Q: What is the target, and where does the binder sit?

A: It is an ACT domain-containing protein from Bacillota. A 65-residue minibinder pairs with one of its strands and covers largely hydrophobic patches on neighbouring strands and helices.

Q: Here is the target: MSVRQISIFVENQVGLLSEVTSLMSDNGVNLRALSIADTNDFGILRIIVEDVDAAAEILRQNGYIYTITEVLAVTMKDESGGLAEILKVLADANISLEYAYAFLLNKPGVACLIIRVDDNDVAEATLAAAGIKIASQDELF

And the starting binder: QKIRLRYDSKDARVRLRIIESPDGKELYLVLEFKIKKWTEEAIKIVSEFFEPFKEIYREIKRENQ

Structure prediction before any mutation:
């Protein structure tokens, strides 16, 4: 079970970040998290939204270049011990992370880790075998 | 108090980001990282950034309310 992340290609990260967040807010799209990946020439703005199809249509209508990536969302206690447990499971299984980012959920004491891996099925099975919970898109909102 | 906002080594890269919406009403705080090599040091460093991350979030949320 994966979460659909939108990746938006940007040249002016400061101005475009403001434009994207305003665009989502003005159109009533709930945005849970943002992450920025730097490159030499441009950045990638990664967003987690409640209604992916609505957000994608708004981006298309406004001329943004974007992709949709299936990532895994892992819920955990918002403590360093919770994150360390997850990382140890991934390390022991030698699962490569292309990237990861963590943020706090509205639920007290709960955080979310987004991970990008090569094989979602393998990673999901590994995490489940260790008793680590995978969240759906709706569970992030 | 000393709060590390970024760390970059051969084993891991970690960055704390604070992103505020243009109207100042939304605050997005994320801990971003990449594991370059699975070592105990990489896991320790990334995991230890989580406490400052949570503390910064609480401070900013209190000030914005």
């Amino acid at each position: 079970m994966s979460v659909r992340q939108i990746s938006i290609f940007v040249e002016n990260q400061v101005g475009l970040l403001s434009e994207v967040t305003s665009l989502m807010s003005d159109n009533g799209v709930n945005l849970r998290a943002l992450s920025i990946a730097d490159t030499n020439d441009f950045g990638i703005l990664r967003i987690i939204v409640e209604d992916v199809d609505a957000a994608a249509e708004i981006l298309r209508q406004n001329g943004y270049i974007y992709t949709i990536t299936e990532v895994l969302a892992v819920t955990m206690k918002d403590e360093s011990g919770g994150l360390a447990e997850i990382l140890k499971v991934l390390a022991d299984a030698n699962i490569s992370l292309e990237y990861a980012y963590a943020f706090l959920l509205n639920k007290p004491g709960v955080a979310c880790l987004i991970i990008r891996v090569d094989d979602n099925d393998v990673a999901e099975a590994t995490l489940a075998a260790a008793g680590i919970k995978i969240a759906s898109q709706d569970e992030l909102f | 108090q000393k709060i590390r906002l970024r760390y970059d080594s051969k084993d891991a890269r970690v960055r704390l980001r604070i992103i505020e919406s243009p109207d100042g009403k939304e605050l997005y705080l994320v801990l971003e990282f990449k594991i370059k090599k699975w070592t105990e040091e990489a896991i320790k460093i990334v995991s230890e950034f989580f406490e400052p991350f949570k503390e910064i979030y609480r401070e900013i949320k209190r000030e914005n309310q």

How are mutants judged?

A: Each is compared with the parent sequence, the best so far. Structures and outcomes alike come from computation, not from an assay.

Q: I'll name binder residues; you tell me which target residues they touch. What about Tyr28 to Trp with Ser47 to Pro?

A: Tyr28 lies against target Leu31, Arg32 and Leu34, and Ser47 against Ala84. The pair is predicted to be very harmful. Trp28 trades target Leu31 for Ala33, and proline may distort the binder's helix.

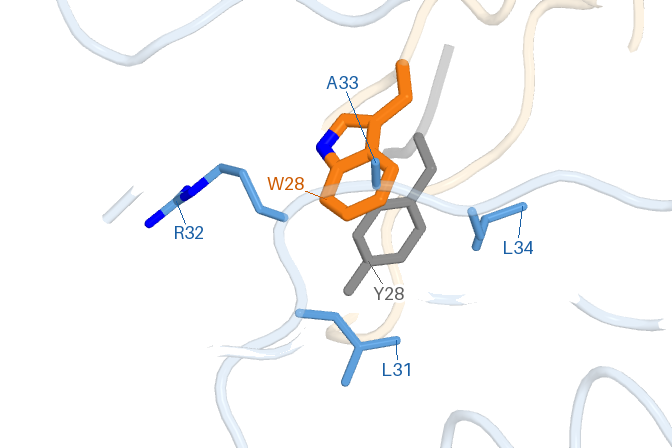
Tyr28 to Trp (old side chain gray, new orange) beside target Leu31, Arg32, Ala33 and Leu34 (blue). In every panel, a dashed line is a polar contact in that particular model; the text goes by what most predictions agree on, which may be fewer bonds.

Q: Arg17 to Leu, Leu31 to Trp, Trp38 to Arg and Ile43 to Leu?

A: Arg17 touches Ile36, binder Leu31 pairs with Ala102's backbone, and Trp38 and Ile43 cover the patch around Leu87. The predicted effect is strongly negative, with no reliable placement. Arginine probably suits that greasy patch poorly.

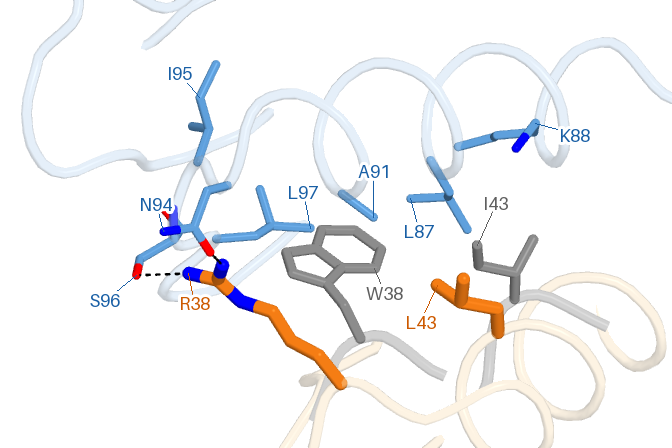
Trp38 to Arg and Ile43 to Leu near target Leu87 and Ala91.

Q: Lys34 to Leu, Ile43 to Ser, Glu51 to Leu and Lys54 to Ile?

A: Lys34 hydrogen-bonds to Glu98's backbone, Ile43 touches Leu87, Glu51 grazes Glu79, and Lys54 salt-bridges Asp78. This is predicted to be very harmful. Docking becomes uncertain, perhaps from losing both packing and charge pairing.

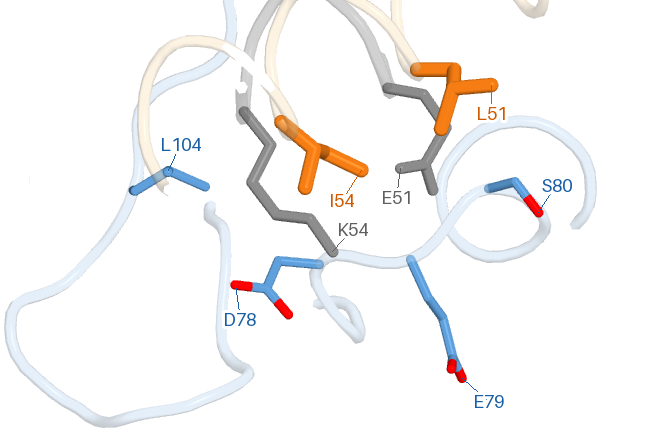
Lys54 to Ile and Glu51 to Leu near target Asp78 and Glu79.

Q: Leu29 to Met with Leu31 to Glu?

A: Leu29 skims Ala102 and Phe103; binder Leu31 pairs with Ala102. The prediction is strongly negative, leaving no dependable arrangement. Backbone bonds need no particular side chain, but glutamate may destabilize the pairing strand.

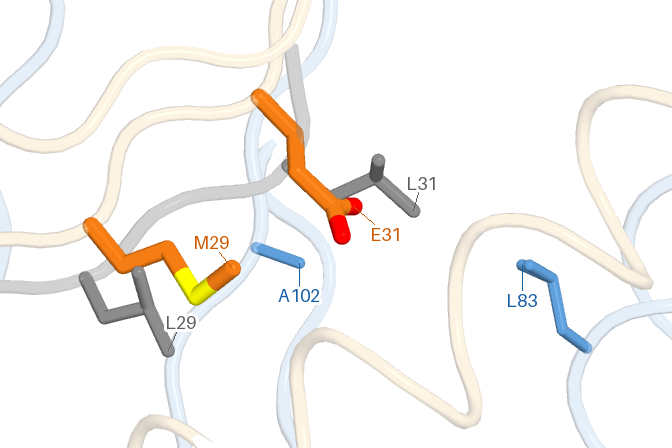
Leu31 to Glu and Leu29 to Met near target Leu83 and Ala102.

Q: Pro22 to Gln, Leu31 to Met, Glu32 to Ile and Trp38 to Leu?

A: Their respective partners include Ser18, Ala102, Ser35 and Leu90. The set is predicted to be very harmful, with placement unresolved. Lost side-chain hydrogen bonds and aromatic bulk could contribute.

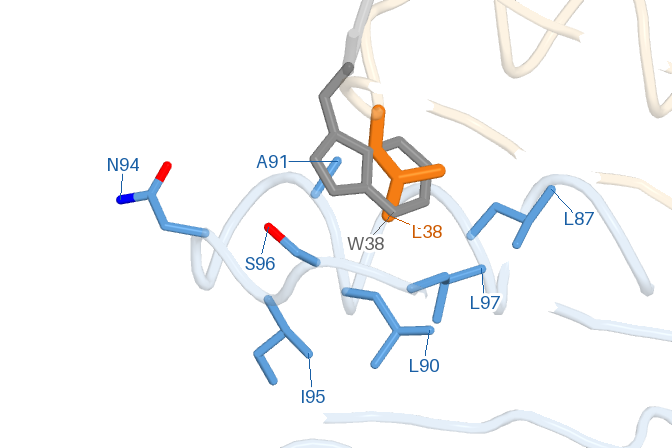
Trp38 to Leu near target Leu87, Leu90 and Leu97.

Q: Arg15 to Met, Pro22 to Ile, Leu29 to Phe and Phe53 to Ile?

A: Arg15 and Leu29 make only glancing contacts; Pro22 meets Ser18 and Thr21, and Phe53 meets Phe103 and Leu104. The predicted effect is strongly negative. No trustworthy complex emerges to explain it.

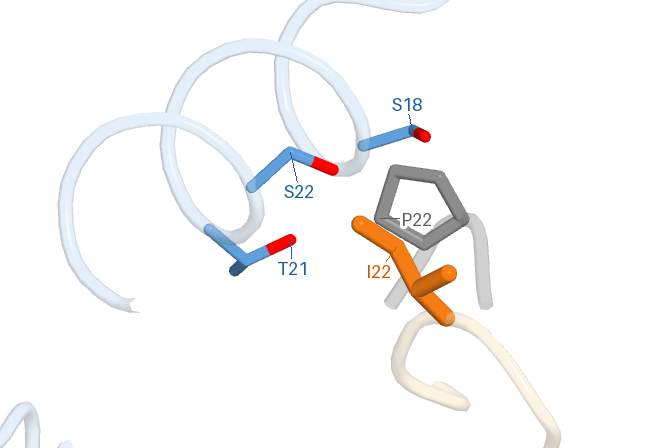
Pro22 to Ile near target Ser18, Thr21 and Ser22.

Q: Arg17 to Asn, Glu32 to Pro, Ile43 to Tyr and Phe50 to Leu?

A: Arg17 and Glu32 contact Ile36, Ile43 touches Leu87, and Phe50 nestles against Met76 and Leu83. These are predicted to be very harmful together. The binder's position is uncertain; proline plausibly disrupts its pairing strand.

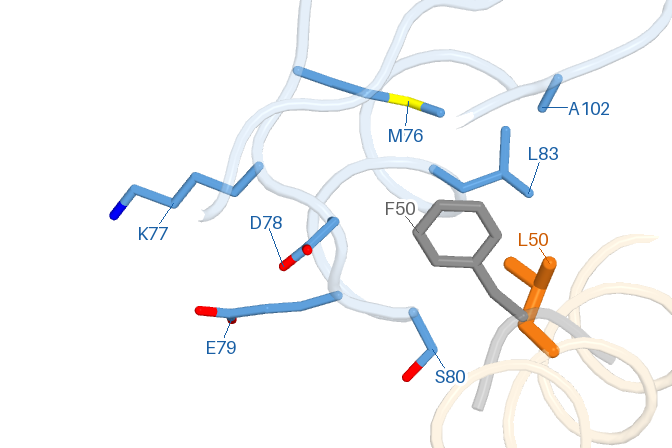
Phe50 to Leu, overlaid on the parent's pose, near target Met76 and Leu83.

Q: Ile19 to Lys with Phe50 to Trp?

A: Ile19 covers target Leu17, Leu34 and Ile36; Phe50 occupies the Met76 pocket. The predicted effect is negative. Trp50 reaches additional residues, but Lys19 keeps only Leu34, suggesting a cost in hydrophobic coverage.

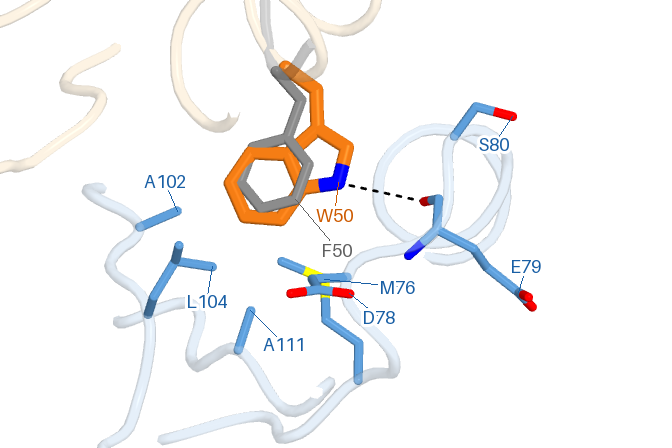
Phe50 to Trp near target Met76, Asp78 and Leu104.

Q: Pro22 to Glu?

A: Pro22 rests against Ser18 and Thr21. The mutation is predicted to be harmless, without benefit, and is not kept. Glu22 hydrogen-bonds to target Ser18 and Ser22, perhaps merely replacing bonds to water.

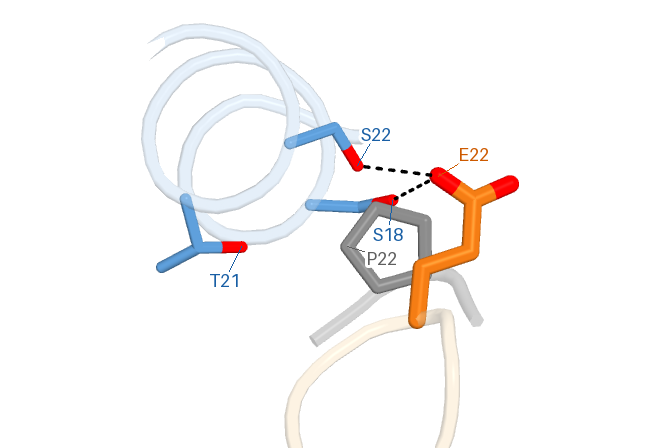
Pro22 to Glu near target Ser18, Thr21 and Ser22.

Q: Tyr28 to Val with Val30 to Trp?

A: Tyr28 covers target Leu31, Arg32 and Leu34; Val30 brushes Leu34. This mutant is predicted to be harmful. Val28 retains only Leu34, while Trp30 reaches Ser35 and Ile36, possibly crowding binder Glu32, which loses its bond to Ile36.

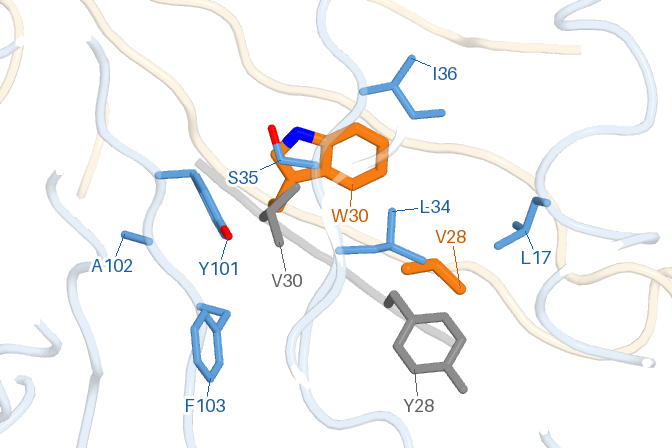
Val30 to Trp and Tyr28 to Val near target Leu34, Ser35 and Ile36.

Q: Gln1 to Ser?

A: Gln1 has no consistent partner. The change is predicted to be helpful and enters the parent sequence. Ser1 only grazes target Leu17 and Ile36, so contacts don't explain the gain.

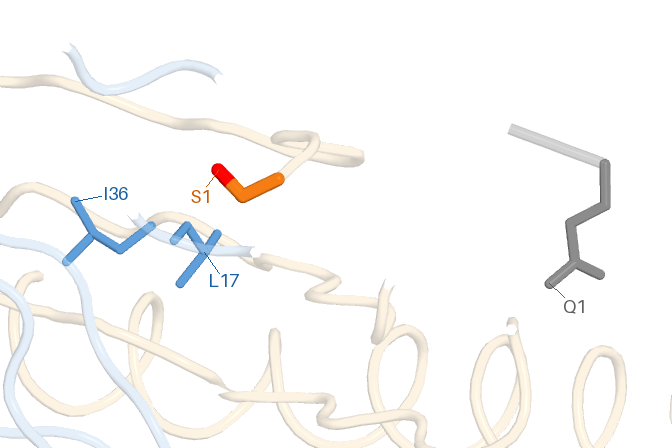
Gln1 to Ser near target Leu17 and Ile36, with the old binder overlaid on the new pose.

Q: Lys34 to Glu?

A: Lys34 hydrogen-bonds to Glu98's backbone. The predicted effect is neutral, and lysine stays. Glu34 loses that bond, which therefore seems dispensable.

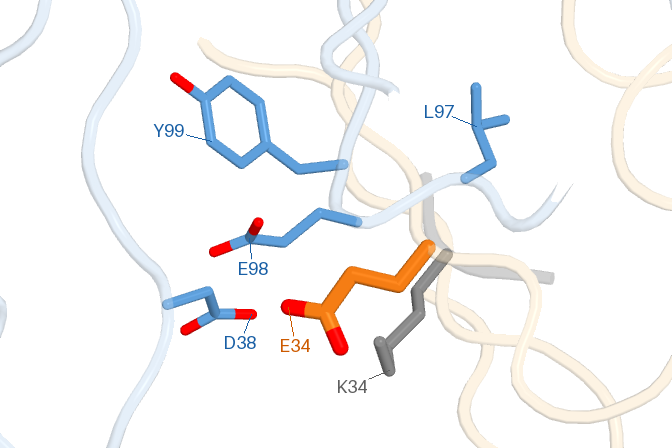
Lys34 to Glu near target Glu98 and Tyr99.

Q: Ser21 to Asn with Phe50 to His?

A: Ser21 skims target Thr21; Phe50 sits among Met76, Leu83 and Ala111. The predicted effect is positive, and both carry forward. Asn21 hydrogen-bonds to Thr21, while His50 touches Met76, Gly82 and Leu83. The new bond may help, but neither mutation is isolated.

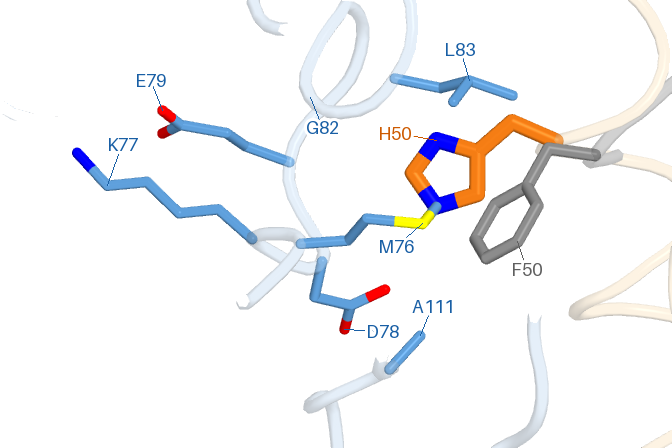
Phe50 to His near target Met76, Gly82 and Leu83.

Q: Glu20 to Ser?

A: Glu20 makes no lasting target contact. Replacing it is predicted to be very harmful. Ser20 brushes target Leu17 and binder Ile43 loses Lys88, which hardly explains so large an effect.

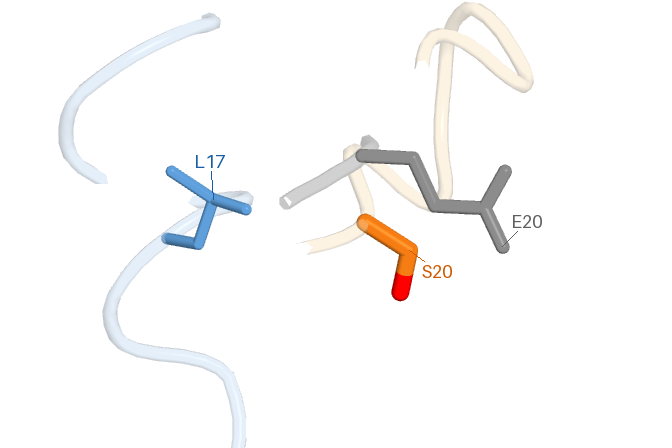
Glu20 to Ser near target Leu17.

Q: Pro22 to Lys, His50 to Phe, Phe53 to Leu and Tyr57 to Asp?

A: Pro22 touches Ser18, His50 the Met76 pocket, and both Phe53 and Tyr57 Leu104. Predicted to be helpful, this mutant becomes the parent sequence. Phe50 reaches further, including Ala102 and Ala111, while Leu53 and Asp57 keep Leu104. Fuller pocket packing may outweigh binder Asn21 losing its hydrogen bond.

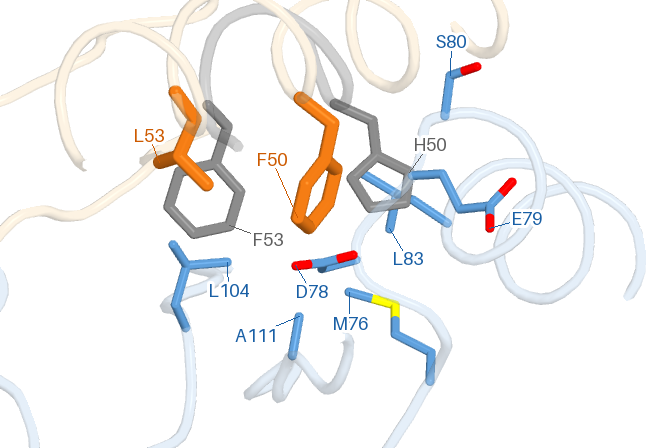
His50 to Phe and Phe53 to Leu near target Met76, Leu83 and Leu104.

Q: Asn21 to Gln, Glu26 to Asp, Glu32 to Asp and Lys54 to Met?

A: Asn21 and Glu26 graze target Thr21, Glu32 hydrogen-bonds to Ser35 and Ile36, and Lys54 pairs with Asp78. The prediction is strongly negative. Asp32 loses those bonds, probably being too short, and uncharged Met54 cannot form the salt bridge.

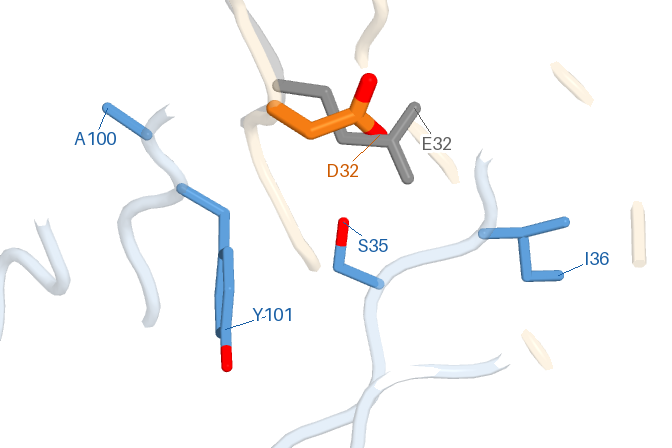
Glu32 to Asp near target Ser35, Ile36 and Tyr101.

Q: Leu53 to Phe with Lys54 to Val?

A: Leu53 touches Leu104, and Lys54 bonds to Asp78. The combination is predicted to be harmful. Phe53 regains Ala102 and Phe103, but Val54 loses the salt bridge and hydrogen bond, likely the greater cost.

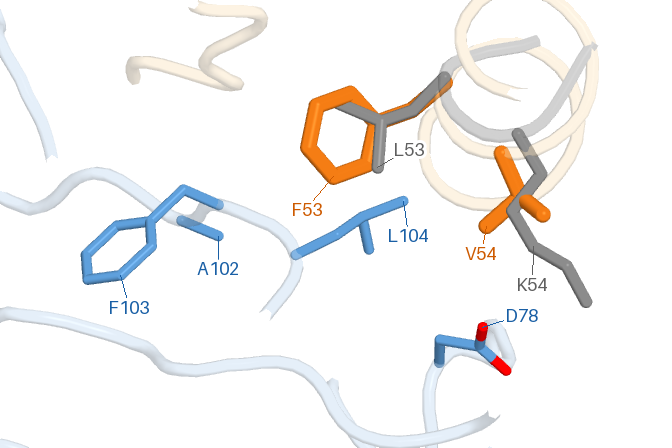
Leu53 to Phe and Lys54 to Val near target Asp78, Phe103 and Leu104.

Q: Ser47 to Leu with Pro52 to Arg?

A: Ser47 touches Ser80 and hydrogen-bonds to Ala84's backbone; Pro52 has no regular partner. The predicted effect is strongly negative. The binder shifts, and neither new residue holds a target contact. Leucine may be too bulky here.

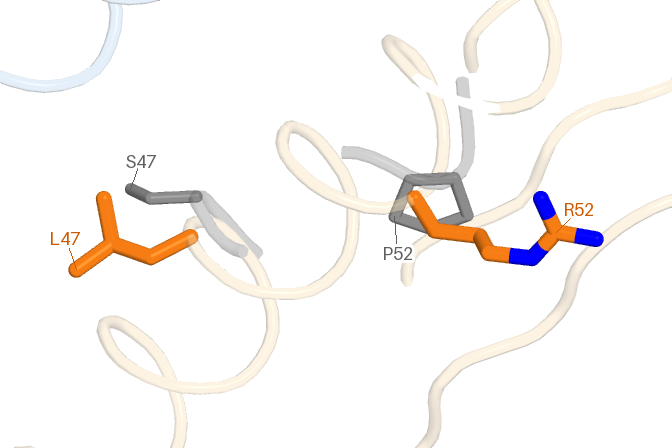
Ser47 to Leu and Pro52 to Arg, with the old binder overlaid on the new pose and no target residue near enough to draw.

Q: Lys22 to Gln, Phe33 to His, Phe50 to Leu and Lys54 to Glu?

A: Lys22 meets Ser18, Phe33 lies against Leu87, Ala100 and Leu113, Phe50 fills the Met76 pocket, and Lys54 pairs with Asp78. This is predicted to be very harmful, giving no credible docking. Poorer hydrophobic packing and repulsion from Asp78 are plausible causes.

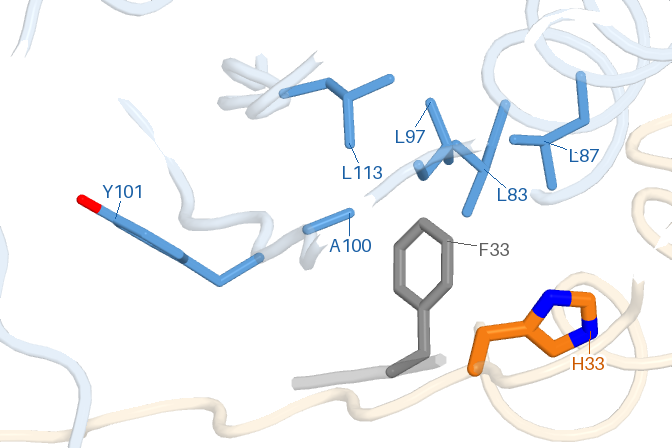
Phe33 to His, overlaid on the parent's pose, near target Leu87, Ala100 and Leu113.

Q: Which design comes out best?

A: This one: SKIRLRYDSKDARVRLRIIENKDGKELYLVLEFKIKKWTEEAIKIVSEFFEPLKEIDREIKRENQ

It carries Gln1 to Ser, Ser21 to Asn, Pro22 to Lys, Phe53 to Leu and Tyr57 to Asp, with Phe50 restored. Against the start, the predicted effect is strongly positive, and the interface is confidently modelled.

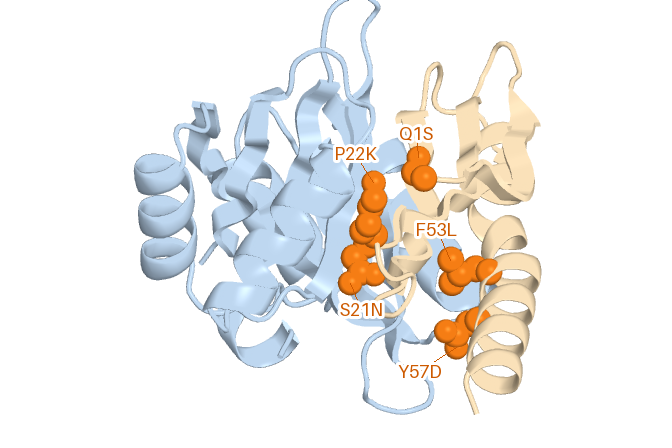
The final complex, with the target pale blue, the binder pale orange and side chains differing from the start as orange spheres.

Q: What does this target want from a binder?

A: The predictions favor a strand whose positions 31 and 33 pair with the backbone of target Ala102 and Ala100, surrounded by hydrophobic side chains. Binder Phe33, Trp38 and Ile43 gather around target Leu87, Ile19 and Tyr28 cover target Leu34, and Phe50 fills the Met76 pocket, where histidine is also accommodated.

They also favor keeping the binder's polar contacts: glutamate at 32 to reach Ser35 and Ile36, a small serine at 47 against Ala84, and lysine at 54 for Asp78. Ser1 and Glu20 are preferred for unclear reasons, while positions 22 and 34 tolerate change.

Mostly through combined mutations, they argue against charges on the hydrophobic patches, new prolines in the pairing strand or helix, extra bulk at 30 or 47, and giving up the Asp78 salt bridge.